# A nanobody against the helical face of an ArnR1-like domain

The binder covers a largely helical surface of an ArnR1-like winged helix-turn-helix domain-containing protein from a Candidatus Bathyarchaeota archaeon. Hydrophobic side chains run along this face, flanked by charged ones.

Target sequence: MNSLRRQVRSRLSIIRDVLKCVKDEGKAPITRIMYGSRIPYDRLEPLLNELISKNILKRIENNGRKYYIITEKGNKLLNEIERFKNVLEKLGLEI

Starting nanobody: QVQLVETGGGLVQAGGSLRLSCAASGSTSDYYFMGWFRQAPGKEREFVATISESGVFTYYADSVKGRFTISRDNGKNMVYLQMHSLKPEDTAIYYCAAHVASRSEGGTPLPYWGQGTQVTVSS

Predicted structure:
Amino acid sequence: MNSLRRQVRSRLSIIRDVLKCVKDEGKAPITRIMYGSRIPYDRLEPLLNELISKNILKRIENNGRKYYIITEKGNKLLNEIERFKNVLEKLGLEI
Amino acid sequence: QVQLVETGGGLVQAGGSLRLSCAASGSTSDYYFMGWFRQAPGKEREFVATISESGVFTYYADSVKGRFTISRDNGKNMVYLQMHSLKPEDTAIYYCAAHVASRSEGGTPLPYWGQGTQVTVSS
């Protein structure tokens, strides 16, 4: 049975889900992002580090706890992803 | 209104390469989609590739993935399709397409199409 292959999200959808989750939380610990994006820690942490290196997200610390926030660049990217996905869906293209 | 003009088509041997260009003119501030479709004789028009406004995201049909590369130059309002390892089944008229938010009917953005450019791949 290949059901896992049929449910694998594109990289575009994965990035969208992560950014959307962080934006909706305002500032999000990694556990909230894991739950909201449905991505396990070992795949999520490298993605978050990549997004931070590109100034799409920022990591901040409050009382020894790490949180992630979306940047202005990240908000612009999220909006672009939503428009791009909308067009692909209207064309009948699976993402 | 947006006008799209495709160039770069022609006759090429199998295994060869071509680069298609699409020049967009008119208001471009609200483009959602720019990309390529193709239509072979007797077949429905099929999606080939698309690129996001910033150029950061691309999406390809499985049939061309790994062989074609879409890119854009926003300073020139150009979208490109670099084609490598061409096969006879890539023979088609290639169309540039765009969706813009400012053009809608009933709230649904309508696409603009170019006139197309012929690509013929001989064996």

Numbering is sequential along each chain and follows no antibody scheme. At the outset, the binder's CDR2 meets target Glu80, Arg83 and Phe84, CDR1 and CDR3 meet Val87, and the framework touches Leu91 and Leu93. All structures and effects here come from computation, not experiment. Each candidate is compared with its parent, the best design up to that point.

## CDR2 and its neighbouring loops

With Phe57Leu/Gly106Pro, contact with the target should strengthen. In CDR2, Leu57 keeps the phenylalanine's packing on target Leu12, Ile81 and Phe84, and trades Leu77 for Glu80. Pro106 makes no steady contact, but binder Gly107 gains a backbone hydrogen bond to target Lys90, perhaps because proline stiffens CDR3. Either mutation could be responsible, and both pass into the new parent.

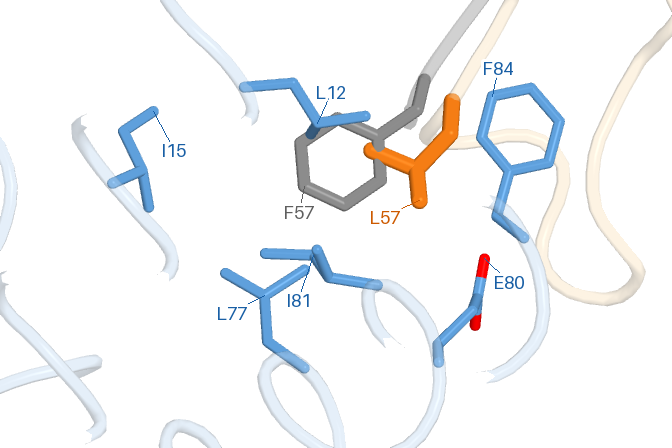
Phe57Leu among target Leu12, Leu77, Glu80, Ile81 and Phe84, with the old side chain gray, the new one orange and target residues blue. Here and below, any dashes link polar atoms that lie close in one sampled model; the description keeps to bonds found in a majority of the models.

Should Tyr32Phe/Phe33Tyr/Ser54Gly be adopted, the target is predicted to be held more weakly. In the parent, both CDR1 rings lie against target Arg83, and Phe33 also covers Phe84 and Val87. The candidate has no reliable pose, but glycine cannot replace the hydrogen bond from Ser54's hydroxyl to target Glu80, one plausible cost.

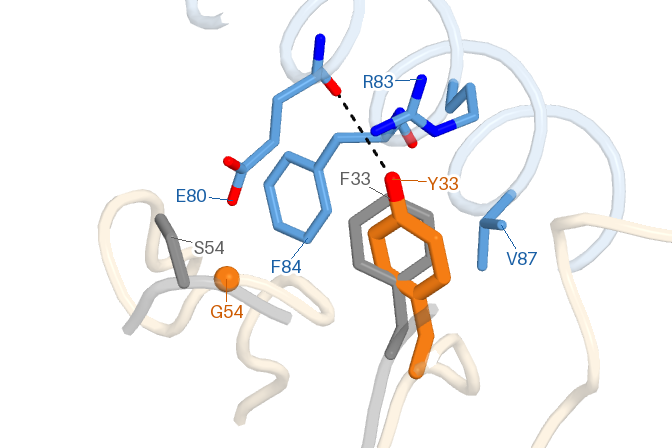
Phe33Tyr and Ser54Gly beside target Glu80, Arg83, Phe84 and Val87.

For Leu57Met/His99Ile, the computed call is weaker binding. This disturbs both Leu57's site and the packing of CDR3's His99 on target Val87 and Leu91. Both replacements are hydrophobic, so shape may matter, though the pose is too uncertain to show how.

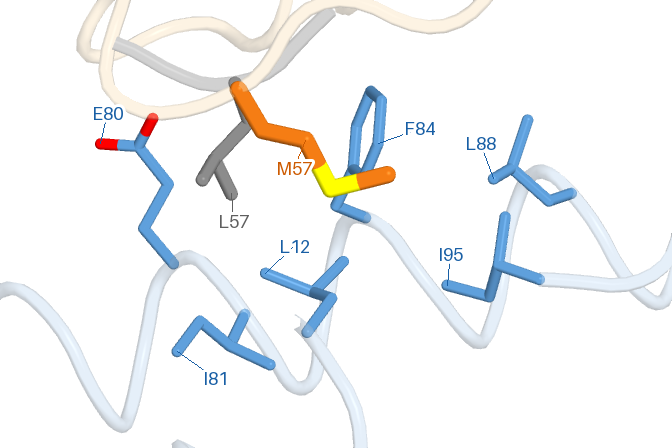
Leu57Met laid onto the parent's pose, near target Leu12, Glu80, Ile81 and Phe84.

My read on Tyr32Asn/Ile51Val/Glu53Thr is a predicted loss in affinity. Binder Ile51 only grazes target Phe84, whereas Tyr32 packs on Arg83 and Glu53 forms a salt bridge with it. No trustworthy pose emerges, but losing both partners of Arg83 may outweigh relieving the repulsion between Glu53 and target Glu80.

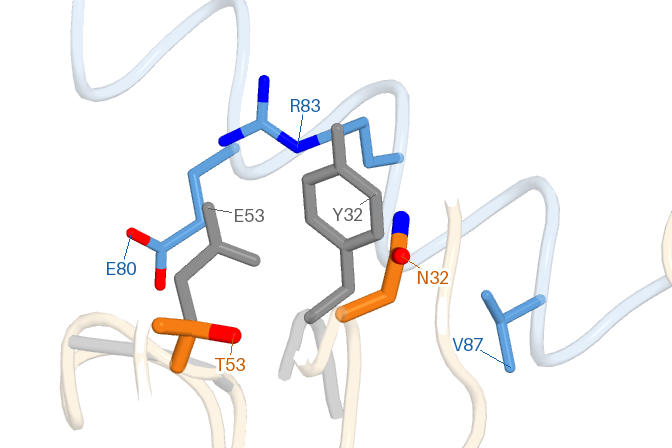
Glu53Thr and Tyr32Asn overlaid on the parent's pose, with target Glu80, Arg83 and Val87.

## CDR3 beside Lys90

When Gly107Asp is applied, the interaction should weaken. An acid near target Lys90 sounds attractive, yet Asp107 only brushes the lysine, and the glycine's backbone hydrogen bond disappears. That bond may need a backbone geometry that glycine adopts more easily.

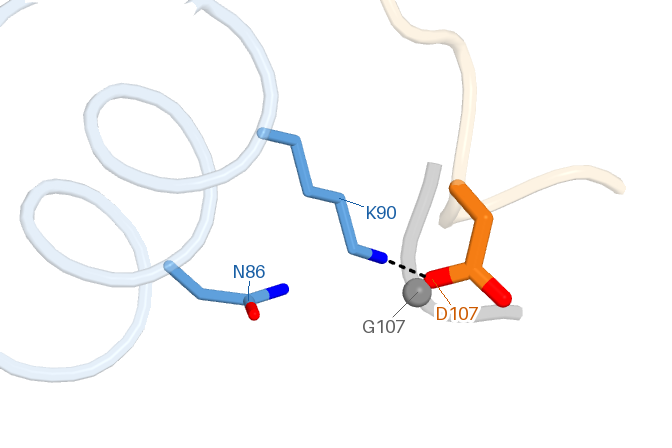
Gly107Asp near target Asn86 and Lys90, with the parent laid onto the new pose.

## The surface around Phe84

Phe33Asp/Val56Asp/Leu57Trp is expected to hold the target far more weakly. Asp33 puts a charge where a ring covered target Phe84 and Val87, Asp56 replaces a valine that skims Leu77 and the acidic Glu80, and Trp57 adds considerable bulk. Any of these could hurt, and the candidate cannot be placed with confidence.

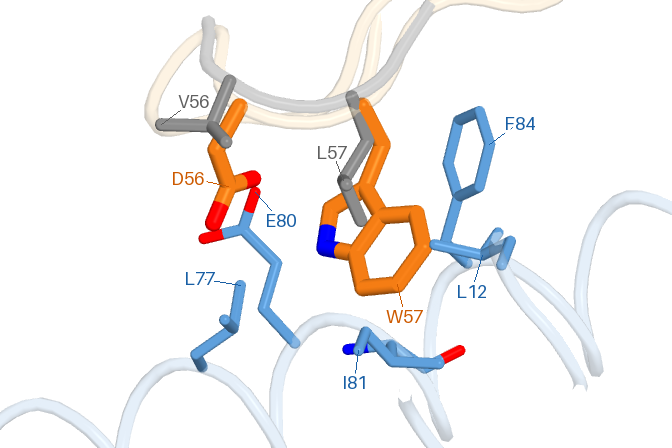
Leu57Trp and Val56Asp superimposed on the parent's pose, beside target Leu12, Leu77, Glu80, Ile81 and Phe84.

Leu57Ile comes out with much weaker predicted binding, and without a dependable pose. This lone mutation preserves size and hydrophobicity while moving the branch next to the backbone. I infer that the site formed by target Leu12, Glu80, Ile81 and Phe84 is particular about shape, or that CDR2 tolerates this branching poorly.

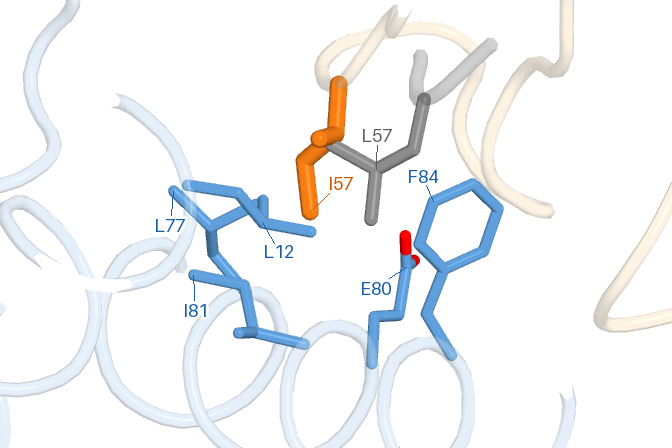
Leu57Ile with target Leu12, Leu77, Glu80, Ile81 and Phe84.

Phe33Met/Ser52His/Tyr59Asn probably brings a large loss in modelled affinity. Besides removing the ring at 33, it replaces two CDR2 residues: Ser52, which hydrogen-bonds to target Glu80 and packs on Phe84, and Tyr59, which spans Phe84, Leu88, Leu93 and Ile95. Histidine may crowd the first site and asparagine underfill the second, but the pose is unresolved.

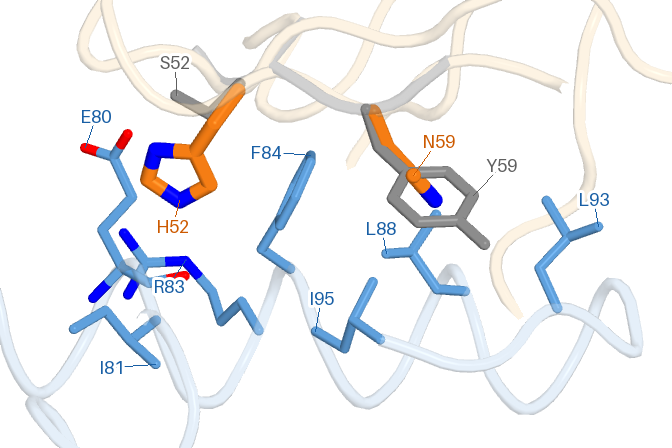
Tyr59Asn and Ser52His laid onto the parent's pose, near target Glu80, Phe84, Leu88, Leu93 and Ile95.

With Phe33Trp/Gly55Leu, contact should weaken sharply. Binder Phe33 already rests on target Arg83, Phe84 and Val87, while Gly55 in CDR2 just reaches Glu80. Both mutations add bulk, which could crowd the helix or strain the loop, although no convincing pose is available to check.

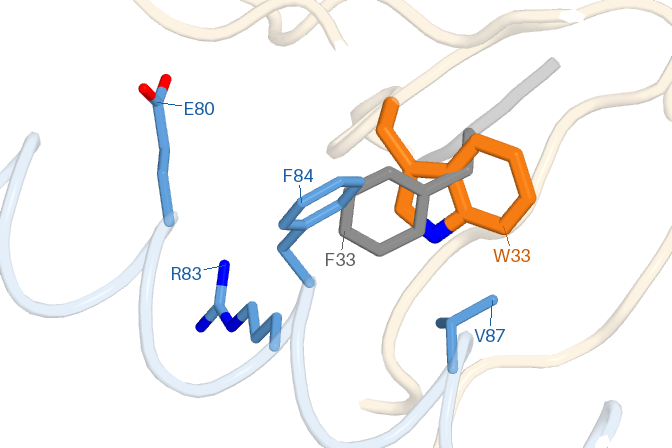
Phe33Trp facing target Glu80, Arg83, Phe84 and Val87.

## CDR1 and CDR3 around Val87

Should Phe33Ile/Pro109Leu/Leu110Ile be adopted, the predicted hold is tighter. Ile33 keeps target Phe84 and Val87, though both it and binder Tyr32 lose Arg83. In CDR3, Leu109 retains the proline's packing on Lys90 and adds Val87, while Ile110 makes no steady contact. Better burial of Val87 is a reasonable explanation, but no mutation is isolated, and all three carry forward.

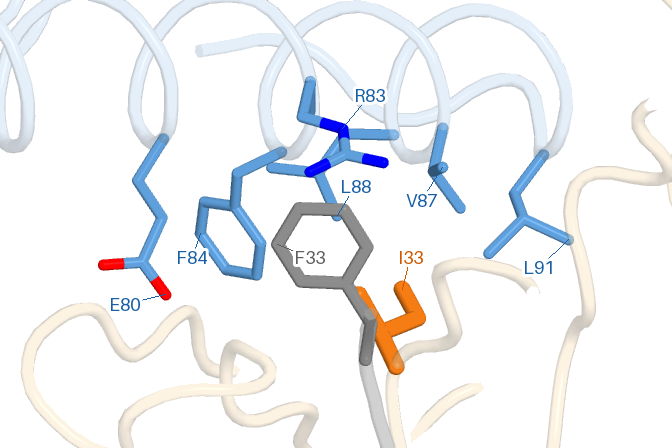
Phe33Ile with target Arg83, Phe84, Val87 and their neighbours.

The computed call on Ile33Leu/Gly107Trp is much weaker binding. Leu33 packs on target Phe84 and Val87 just as isoleucine does, and Trp107, like the glycine in this parent, hardly meets Lys90. The contacts do not explain the drop, though the earlier aspartate result makes me suspect the loss of glycine.

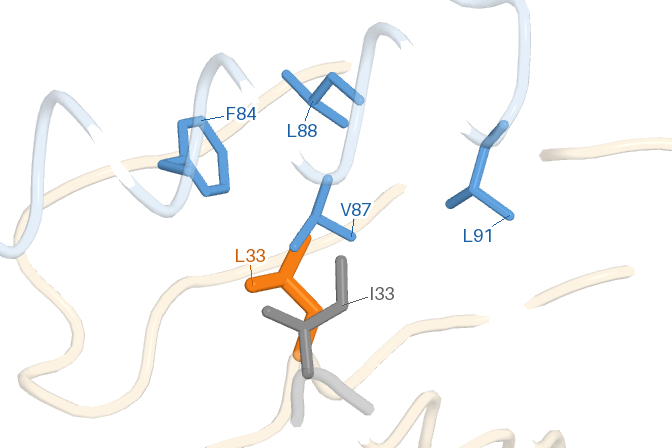
Ile33Leu against target Phe84, Val87, Leu88 and Leu91.

I read Ser54Thr/His99Val as a large predicted loss in affinity. Thr54 preserves both hydrogen bonds to target Glu80 and adds some packing there. Val99 still touches Val87 but falls short of Leu91. That gap is the more visible defect, although the threonine cannot be cleared.

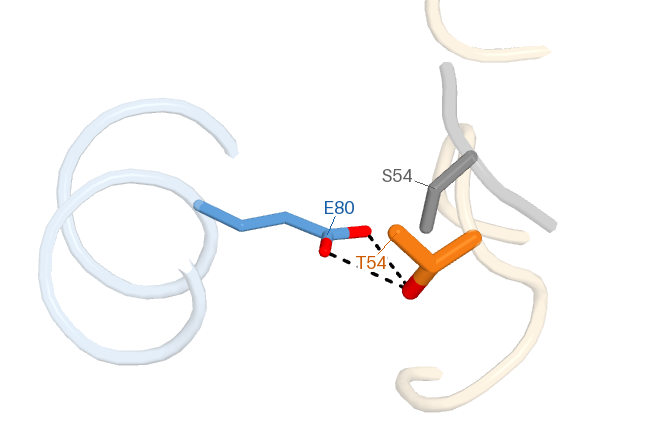
Ser54Thr beside target Glu80.

When Ile33Gly/Ile51Trp is applied, binding should weaken greatly. Glycine removes the side chain covering target Phe84 and Val87, and tryptophan enlarges a CDR2 residue that scarcely contacts Phe84. With the pose uncertain, an interface cavity and a distorted loop are both possible.

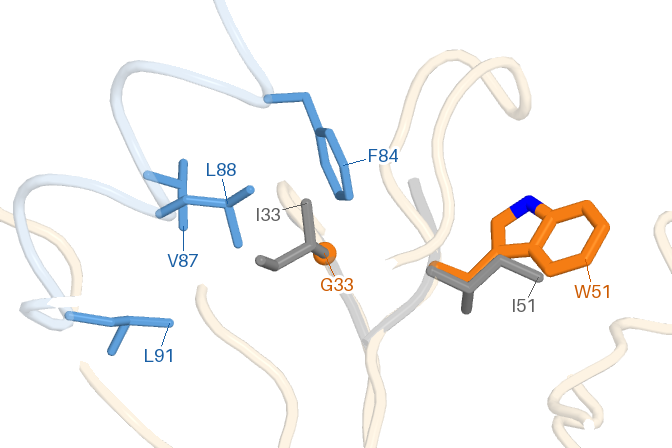
Ile33Gly and Ile51Trp overlaid on the parent's pose, with target Phe84, Val87, Leu88 and Leu91.

With Ala101Leu, the target is expected to be held more tightly. The CDR3 alanine makes no steady contact, whereas leucine reaches target Val87 and Lys90, whose long hydrocarbon stem offers a packing surface. The gain belongs to this single mutation, probably through added hydrophobic burial, and Leu101 joins the parent.

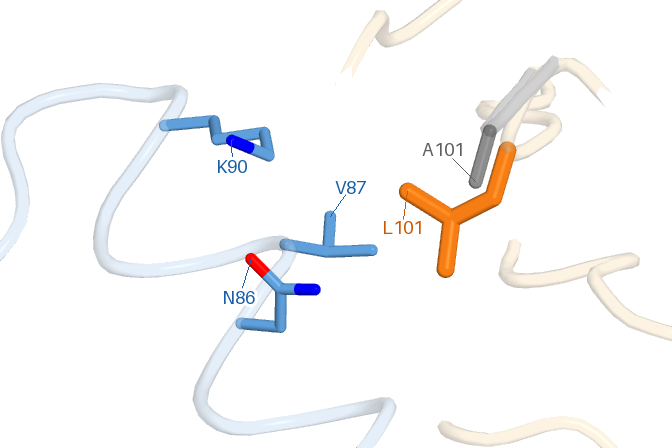
Ala101Leu next to target Asn86, Val87 and Lys90.

## From Leu93 back to Glu80

For Tyr59Thr, the prediction is weaker binding. Tyrosine packs on target Phe84, Leu88, Leu93 and Ile95 and hydrogen-bonds to the Glu94 backbone, while threonine keeps only Leu88. Binder Tyr31 gains Val87, but framework Phe37 loses Leu91. The long aromatic side chain seems necessary to bridge the helix and the segment beyond it.

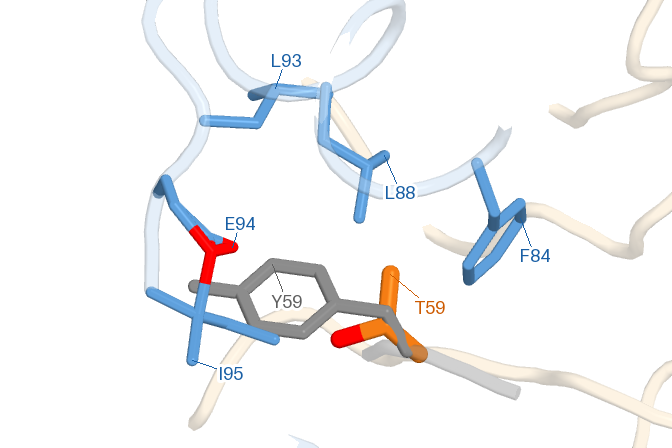
Tyr59Thr with target Phe84, Leu88, Leu93, Glu94 and Ile95.

My read on Asp30Ser/His99Phe is a likely gain in computed affinity. In CDR1, Ser30 gives up a marginal contact with target Arg83, and packing on that arginine passes from binder Tyr31 to Ile33. Phe99 covers Val87 and Leu91 as histidine did. A nonpolar ring plausibly suits them better, although the serine may contribute too. Both mutations are kept.

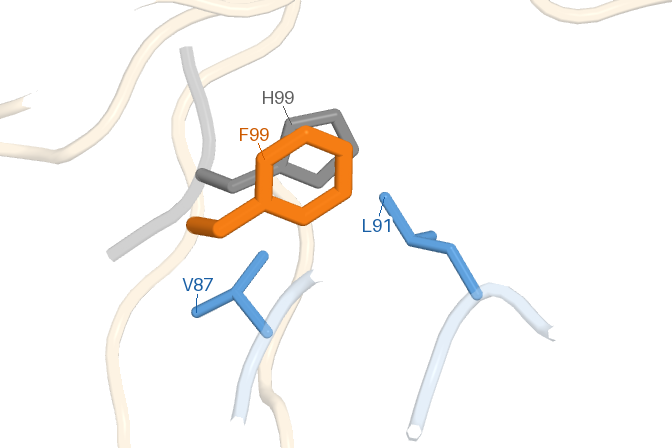
His99Phe against target Val87 and Leu91.

With Ser52Lys/Thr58Val, contact should weaken severely. Binder Thr58 only grazes target Phe84, but Ser52 sits close against both Glu80 and Phe84. Lysine could pair with the glutamate in principle, yet may be too long for this space, consistent with the earlier histidine candidate. The modelled pose is too doubtful to settle it.

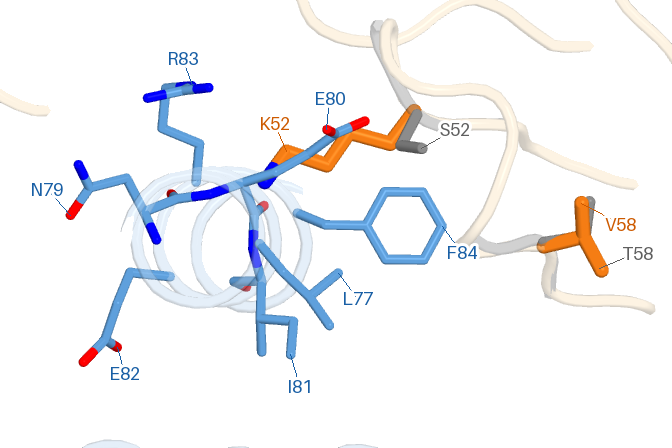
Ser52Lys and Thr58Val laid onto the parent's pose, near target Glu80, Ile81, Arg83 and Phe84.

## What this surface asks of a binder

The best design carries Asp30Ser/Phe33Ile/Phe57Leu/His99Phe/Ala101Leu/Gly106Pro/Pro109Leu/Leu110Ile. It has a confidently modelled interface and is predicted to bind far better than the starting nanobody.

Final nanobody: QVQLVETGGGLVQAGGSLRLSCAASGSTSSYYIMGWFRQAPGKEREFVATISESGVLTYYADSVKGRFTISRDNGKNMVYLQMHSLKPEDTAIYYCAAFVLSRSEPGTLIPYWGQGTQVTVSS

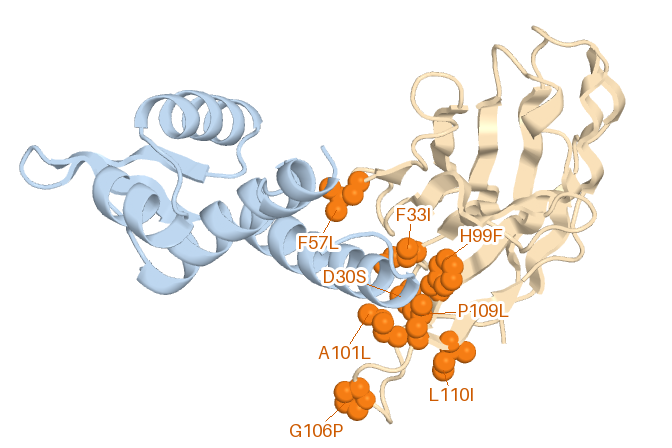
The final complex, with the target pale blue, the binder pale orange and side chains that differ from the start as orange spheres.

The predictions favor well-fitted hydrophobic cover along the target helix. Binder Ile33, Phe99, Leu101 and Leu109 surround target Val87, with Phe99 and Leu109 extending to Leu91. Target Phe84 is covered by Ile33, Thr50, Leu57 and Tyr59, whose long ring also reaches Leu88 and Leu93. Framework Phe37 and Phe47 complete the patch at Leu91 and Leu93.

At the polar edges, the models favor small hydroxyl side chains at binder positions 52 and 54 for target Glu80, an acid at 53 for Arg83, and glycine at 107 for a backbone hydrogen bond to Lys90.

Single mutations argue against isoleucine at 57, a short side chain at 59 and aspartate at 107. Combined mutations suggest, less firmly, avoiding bulk at 52, short branched residues at 99, and charge, excess bulk or an empty space at 33.